The target was a DUF6086 family protein from Streptomyces.

Target sequence: MSYTFDIGDDTLWGPVDSVARIFLGTVRTLSEEYRVPSGVGDDLMGMVEIDPAEFAGFVQRVLAERASSLHPYKDMLLDGVLPILIALADRGRMGVTGRTPEEHAYLEGVRARKLPMLAPGD

Starting antibody Fv, numbered sequentially along VH and VL: VH: EVQLVQSGAEVKKPGESLKISCKGSGYTFTKLFIGWVRQMPGKGLEWMGIIPPNNSNTRYSPSFQGQVTISADKSITTAYLQWSSLKASDTAMYYCARIERTPKSLGLHWGQGTLVTVSS VL: DIVMTQTPLSSPVTLGQPASISCRSSQSVASYFGRNKLYWLQQRPGQPPRLLIYEASNRFSGVPDRFSGSGAGTDFTLKISRVEAEDVGVYYCMQFENDQATFGGGTKVEIK

The predicted pose of the binder on its target:
Amino acid sequence: MSYTFDIGDDTLWGPVDSVARIFLGTVRTLSEEYRVPSGVGDDLMGMVEIDPAEFAGFVQRVLAERASSLHPYKDMLLDGVLPILIALADRGRMGVTGRTPEEHAYLEGVRARKLPMLAPGD
Amino acid sequence: EVQLVQSGAEVKKPGESLKISCKGSGYTFTKLFIGWVRQMPGKGLEWMGIIPPNNSNTRYSPSFQGQVTISADKSITTAYLQWSSLKASDTAMYYCARIERTPKSLGLHWGQGTLVTVSS
Amino acid sequence: DIVMTQTPLSSPVTLGQPASISCRSSQSVASYFGRNKLYWLQQRPGQPPRLLIYEASNRFSGVPDRFSGSGAGTDFTLKISRVEAEDVGVYYCMQFENDQATFGGGTKVEIK
Repeated sequence: MSYTFDIGDDTLWGPVDSVARIFLGTVRTLSEEYRVPSGVGDDLMGMVEIDPAEFAGFVQRVLAERASSLHPYKDMLLDGVLPILIALADRGRMGVTGRTPEEHAYLEGVRARKLPMLAPGD
Repeated sequence: EVQLVQSGAEVKKPGESLKISCKGSGYTFTKLFIGWVRQMPGKGLEWMGIIPPNNSNTRYSPSFQGQVTISADKSITTAYLQWSSLKASDTAMYYCARIERTPKSLGLHWGQGTLVTVSS
Repeated sequence: DIVMTQTPLSSPVTLGQPASISCRSSQSVASYFGRNKLYWLQQRPGQPPRLLIYEASNRFSGVPDRFSGSGAGTDFTLKISRVEAEDVGVYYCMQFENDQATFGGGTKVEIK
């Protein structure tokens, strides 16, 4: 079963099942570790609703953690998911911004990659 | 506020066809997850199946697979439950229920019910 | 196939006294995220069901605080701390997993 990640009528991302499950597990782990709500709900028939205000806050919290990190293994783990989080937030027009030069540089680097966020009908 | 309005009570004979409706309001069309529930007279609730907003992957309870058809018309935010040939044992109250997925909760909103009576 | 076993079948209660309803599932109802996809419904006489408790323990909007849910995994309880006349009806537990719902058999709460 494939998944969709939606805000209302807008589908932001339609990954295959294995990618979606890893993404959801990673989001849960980070939400628990940093004690912030992710804004990402359980699926219903493969459809996942995102709360844009909570998700934007979650992305900004993870960005802050990554941008201030001095731990190379933490950096490697966060770099596996944070670009996807940023791409989703951007596609949802959630207004994620850099609050420090390090955060701004990270965002700029991810956005320059122009990650394709495939959705049904793309 | 979300409202589900079901079609009126039906009195039918065995062998007749029937299509009952559940019309939603107060939400966007693409978020219409509608389940159907049977309640036989004096009995509990029985899940029949769910239809997603894209109308492409209806899931039936095993007990109802092949016994009824669940469908939707997304242009008018309406879900349907239909029988090709009613039996007396189909006499029951039928509820539709909207299932809302939210990031923090699952909402469950019920229609008023449609009484179907099948008798000779 | 998940089986939901609900006890008691009937719970006659003196007005103002507590009521306790048990629901046991044949399999864990926890989601991938560890949330218990267990719900409690109330059906007053002649009315459709309504949601009382979602995810085992959270009161739905407008539900009085005398209703509380507890439990995890396979064993769940609905409690009414002080039964009122308007609480008469049938209570159902419901699980929602793999895009299907399964209901318990119901518990009739009535004033004796």

All structures and outcomes here were computed rather than measured, and real binding may differ.

The first design carried VL F33L in CDR-L1, where phenylalanine had rested against target R28 and D42. The swap was predicted to enhance affinity over the start, and this design became the reference, the best so far and the base for further swaps. Leucine kept target D42 and traded R28 for L24, V40 and G41. VL Y32 also reached target R21, while VL K37 lost its packing against target D42. A branched side chain probably fitted this partly nonpolar patch better than a flat ring.

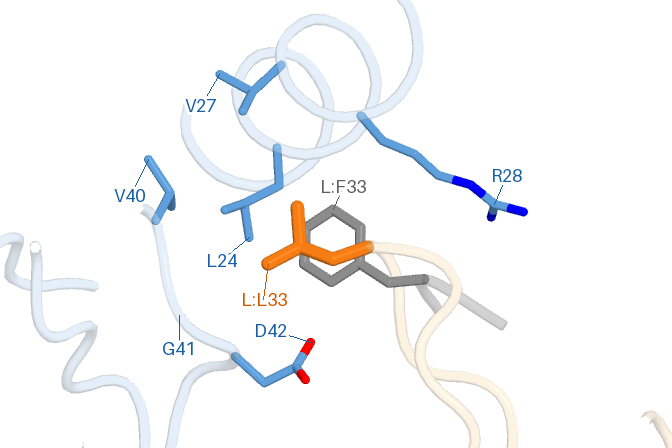
VL F33L with target L24, R28 and V40 to D42, showing the old side chain in gray, the new one in orange and target residues in blue. Dashes in these pictures mark polar contacts in a single prediction; the text counts only contacts that most of the models share.

VH I50V shortened a CDR-H2 side chain that touched target L44 and M45 in the reference. The swap was expected to hinder binding and was dropped. Valine reached only M45. Losing the hydrophobic contact with L44 probably outweighed new packing between VL R35 and target D42.

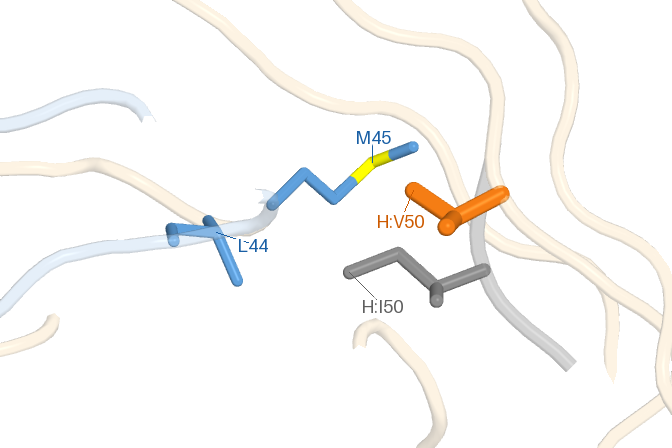
VH I50V beside target L44 and M45.

VL D99Y replaced a CDR-L3 aspartate that lay against target M45 and hydrogen-bonded to its backbone, close to the like charge of target D43. Predicted binding strength shrank sharply, and the reference stood. The model could not place this design on the target with confidence, so its contacts were unknown. Losing the hydrogen bond may have cost more than removing the repulsion gained.

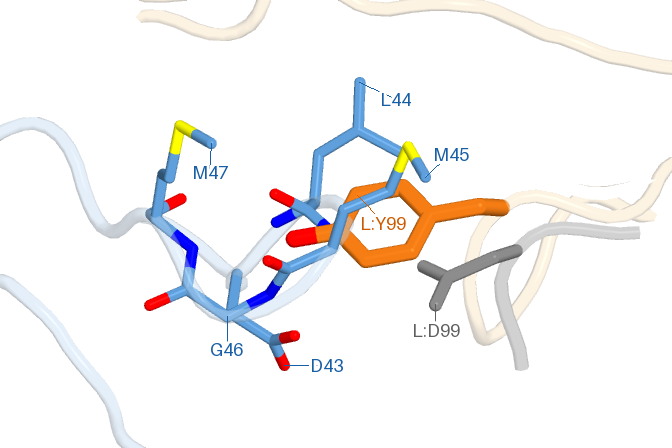
VL D99Y laid onto the reference pose, with target D43 to M47.

VL E55K reversed the charge of a CDR-L2 glutamate near the similarly acidic target D42. Per the model, binding moved downward relative to the reference, so glutamate stayed. Lysine found no stable partner. Meanwhile VL S31 lost its hydrogen bond to target D42, VL Y32 left target R21, and VH P103 left target I50. The reversal seemed to unsettle the surrounding loops without supplying a salt bridge.

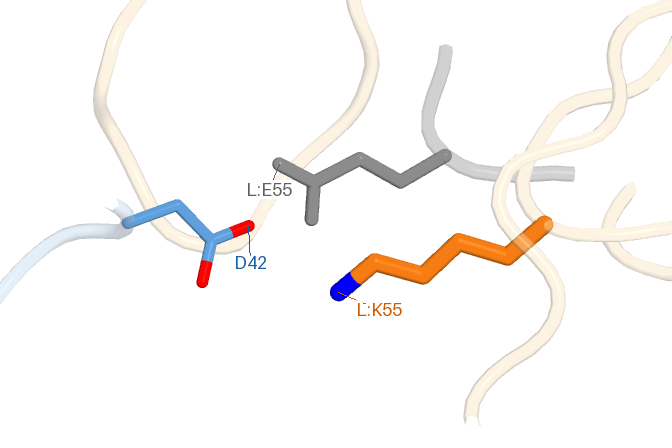
VL E55K beside target D42.

VH P103Q changed a CDR-H3 proline that sat against target E49, I50 and D51. The design was predicted to bind about as well as the reference and was not carried forward. Glutamine touched target G41 instead, suggesting that a different arrangement served about equally well.

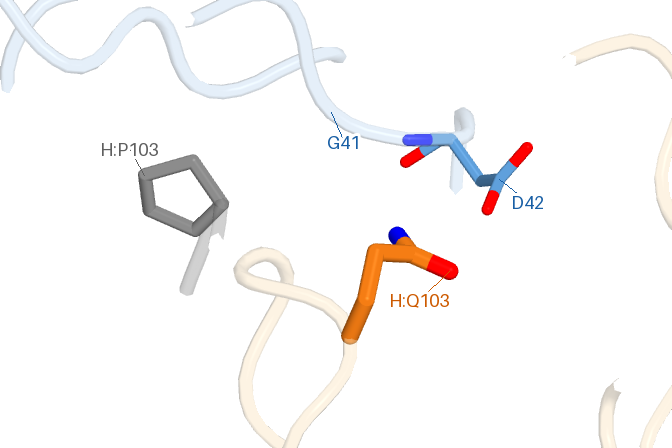
VH P103Q with target G41 and D42, the reference binder laid onto the new pose.

VH F33R put a charge in CDR-H1, where phenylalanine had contacted target L44, M45 and M47. In the prediction it hurt binding badly, and it was discarded. No reliable bound arrangement emerged. Arginine was probably a poor substitute for a ring that covered these hydrophobic side chains, since burying an unpaired charge is costly.

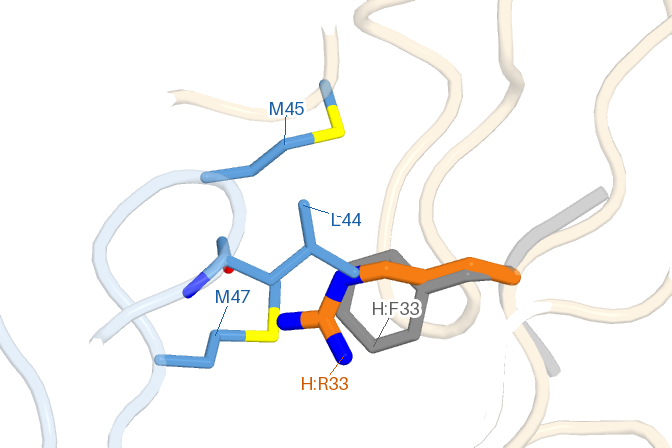
VH F33R laid onto the reference pose, with target L44, M45 and M47.

VL D99M put a flexible, nonpolar residue in place of the aspartate that bonded to the backbone of target M45. It was modelled as a strongly affinity-reducing change, and aspartate was retained. As with tyrosine, the complex was too uncertain to read contacts from. Both swaps removed the repulsion from target D43 and both fared poorly, which suggested that the short carboxylate and its hydrogen bond mattered more.

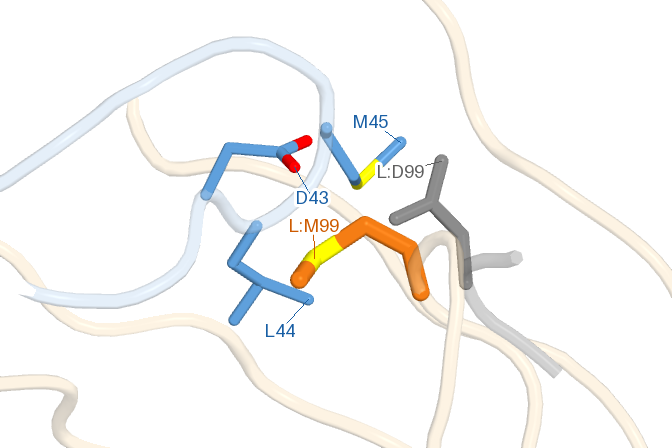
VL D99M laid onto the reference pose, with target D43, L44 and M45.

VH T30Q lengthened a CDR-H1 residue that only grazed target D9 in the reference. The swap was computed to be binding-neutral and was set aside. Glutamine made fuller contact with D9, but this polar spot apparently contributed little.

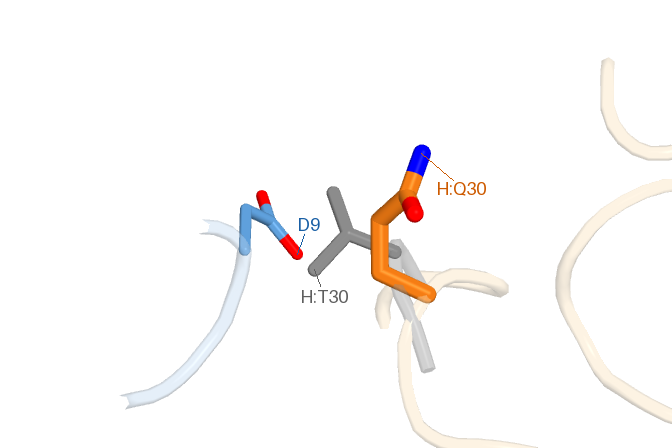
VH T30Q beside target D9.

VH T102K added a positive charge at a CDR-H3 position with no consistent target contact. Predicted binding strength held level, leaving the reference unchanged. Lysine brushed target E49, while VH P103 lost contact with target E49 and I50. No salt bridge formed, which may explain why the complementary charge brought no gain.

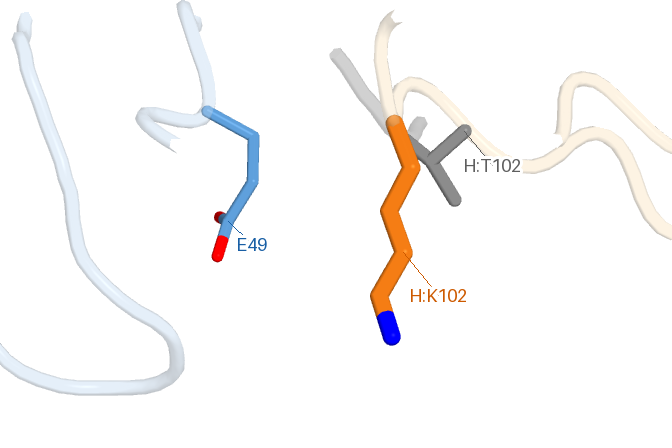
VH T102K beside target E49.

VL Y32I replaced a CDR-L1 tyrosine that leaned on target R21. Modelled binding moved upward by a large margin, and the design became the reference, now carrying VL Y32I/F33L. Isoleucine touched target R21 and L24, and its backbone hydrogen-bonded to target R28. VL R35 and VL K37 also settled against target D42. The compact hydrophobic side chain probably let the whole loop sit more snugly along the target helix.

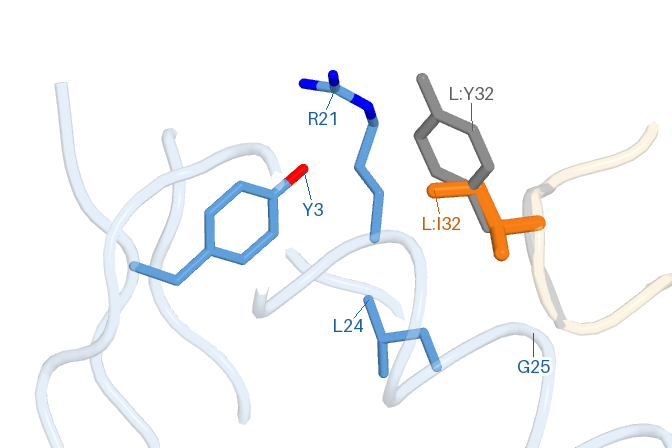
VL Y32I with target Y3, R21, L24 and G25.

VL S31T added a methyl group to the CDR-L1 serine that hydrogen-bonded to target D42. The design was expected to bind far less avidly than the reference and was dropped. Threonine kept the bond and also pressed against D42, but VL L33 lost contact with target R28, and VH P53 with target M47. Crowding at a tight polar site was a plausible cause, though the contacts did not fully explain so large a loss.

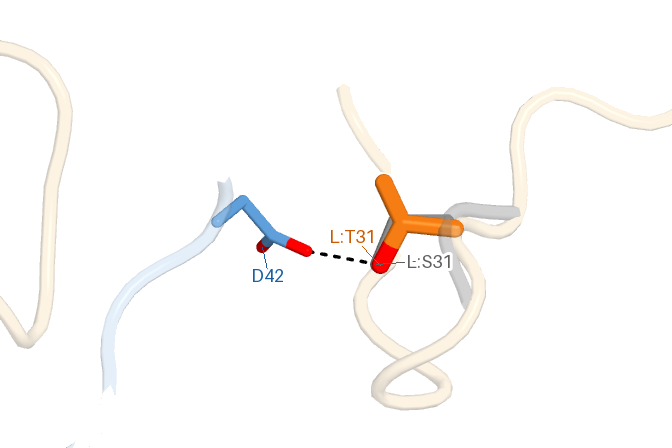
VL S31T beside target D42.

VL I32V trimmed the isoleucine lying against target R21 and L24. By the model's estimate this hurt binding, so isoleucine stayed. Valine kept L24 and the backbone bond to target R28 but no longer reached R21, and VL L33 lost target V40. Together with the tyrosine result, this suggested a need for an aliphatic side chain long enough to span target R21 and L24.

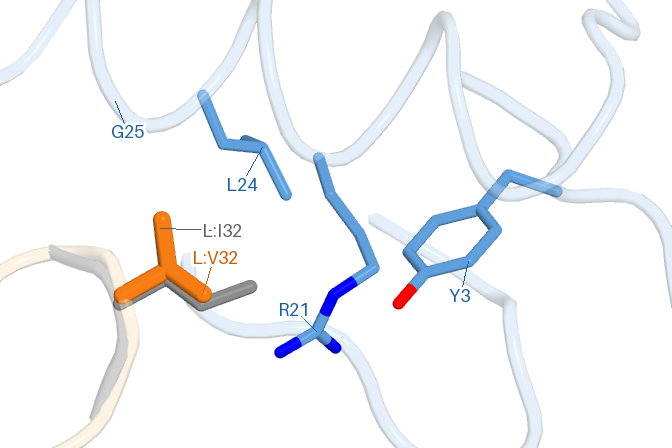
VL I32V with target Y3, R21, L24 and G25.

VH S56Y enlarged a CDR-H2 residue that had no lasting contact with the target. The change was predicted to be affinity-neutral and was not kept. Tyrosine found no partner either, although VH N54 gained contact with target M47. The position probably lay too far from the target for its size to matter.

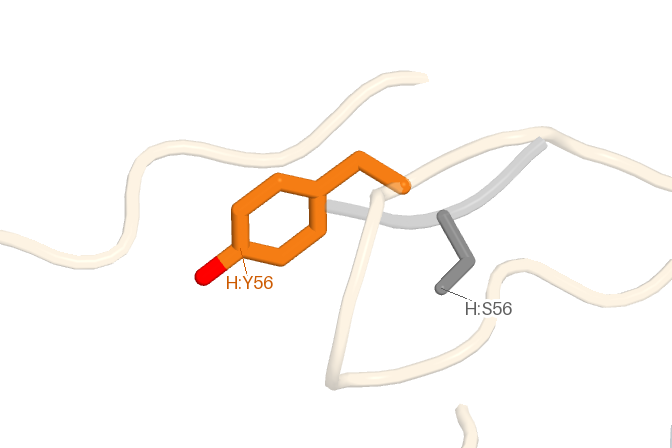
VH S56Y, the reference binder laid onto the new pose, with no target residue near enough to draw.

VH I99L altered the branching of a CDR-H3 residue touching target L44. The swap was binding-neutral in the model, and the reference stood. Leucine kept the L44 contact, while VL K37 lost its packing against target D42. Either aliphatic shape seemed adequate here.

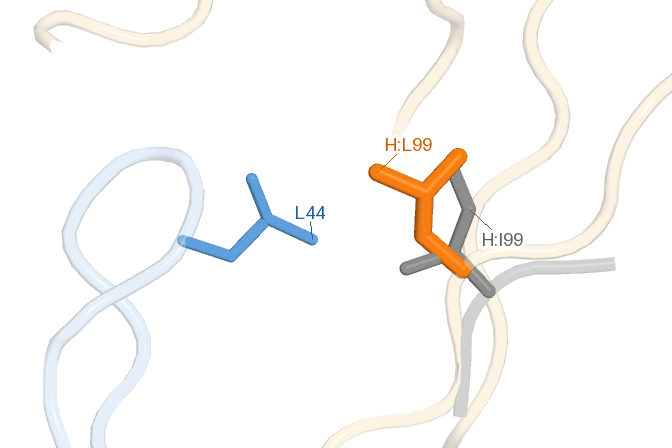
VH I99L beside target L44.

VH P52Y put an aromatic ring in CDR-H2, where proline had touched target M45. Predicted binding strength grew, and the design became the reference. Tyrosine lay against target M47, and VH N57 picked up M45. Packing was lost between VH K31 and target G8, VH P53 and target M47, and VL R35 and target D42. Better coverage of the methionines, which pair well with aromatic rings, probably outweighed those losses.

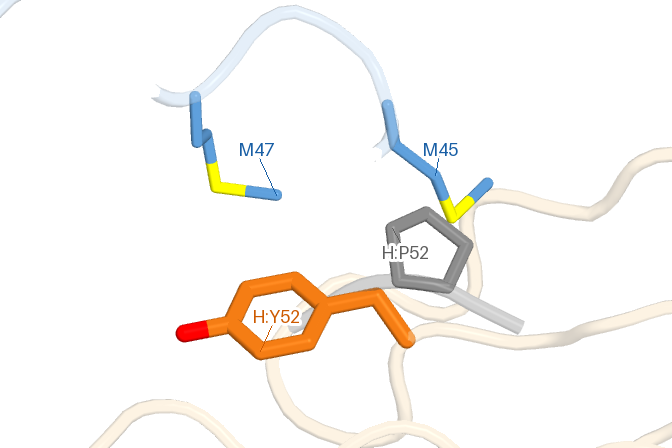
VH P52Y beside target M45 and M47.

The best design overall combined VL Y32I/F33L with VH P52Y. It was predicted to bind far better than the start, with a confidently modelled interface.

Final sequence: VH: EVQLVQSGAEVKKPGESLKISCKGSGYTFTKLFIGWVRQMPGKGLEWMGIIYPNNSNTRYSPSFQGQVTISADKSITTAYLQWSSLKASDTAMYYCARIERTPKSLGLHWGQGTLVTVSS VL: DIVMTQTPLSSPVTLGQPASISCRSSQSVASILGRNKLYWLQQRPGQPPRLLIYEASNRFSGVPDRFSGSGAGTDFTLKISRVEAEDVGVYYCMQFENDQATFGGGTKVEIK

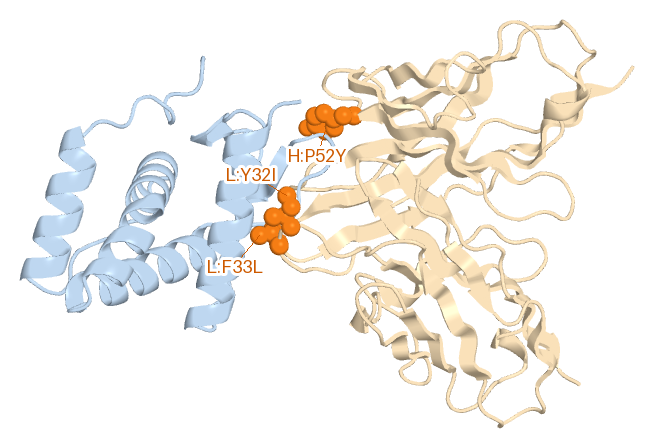
The final complex, with the target in pale blue, the binder in pale orange, and VL Y32I/F33L and VH P52Y as orange spheres.

The predictions favored nonpolar coverage of two regions of this target. Around target R21, L24 and V40, they preferred medium-sized aliphatic residues, VL I32 and VL L33, to aromatic rings. Over target L44, M45 and M47, they favored the rings of VH F33 and VH Y52 and the full reach of VH I50, with VL F96 also covering L44.

Between these regions, the predictions favored closely fitted polar groups: a small hydroxyl at VL S31 for target D42, and a carboxylate at VL D99 for the backbone of target M45. The final model also had salt bridges from VL R35 and VH R101 to target D42, and from VH K104 to target D51 and E54, though no swap tested these residues. The changes to avoid were adding charge at VH 33, shortening VH I50 or VL I32, enlarging VL S31, and replacing VL D99 or VL E55 merely because a like charge lay nearby.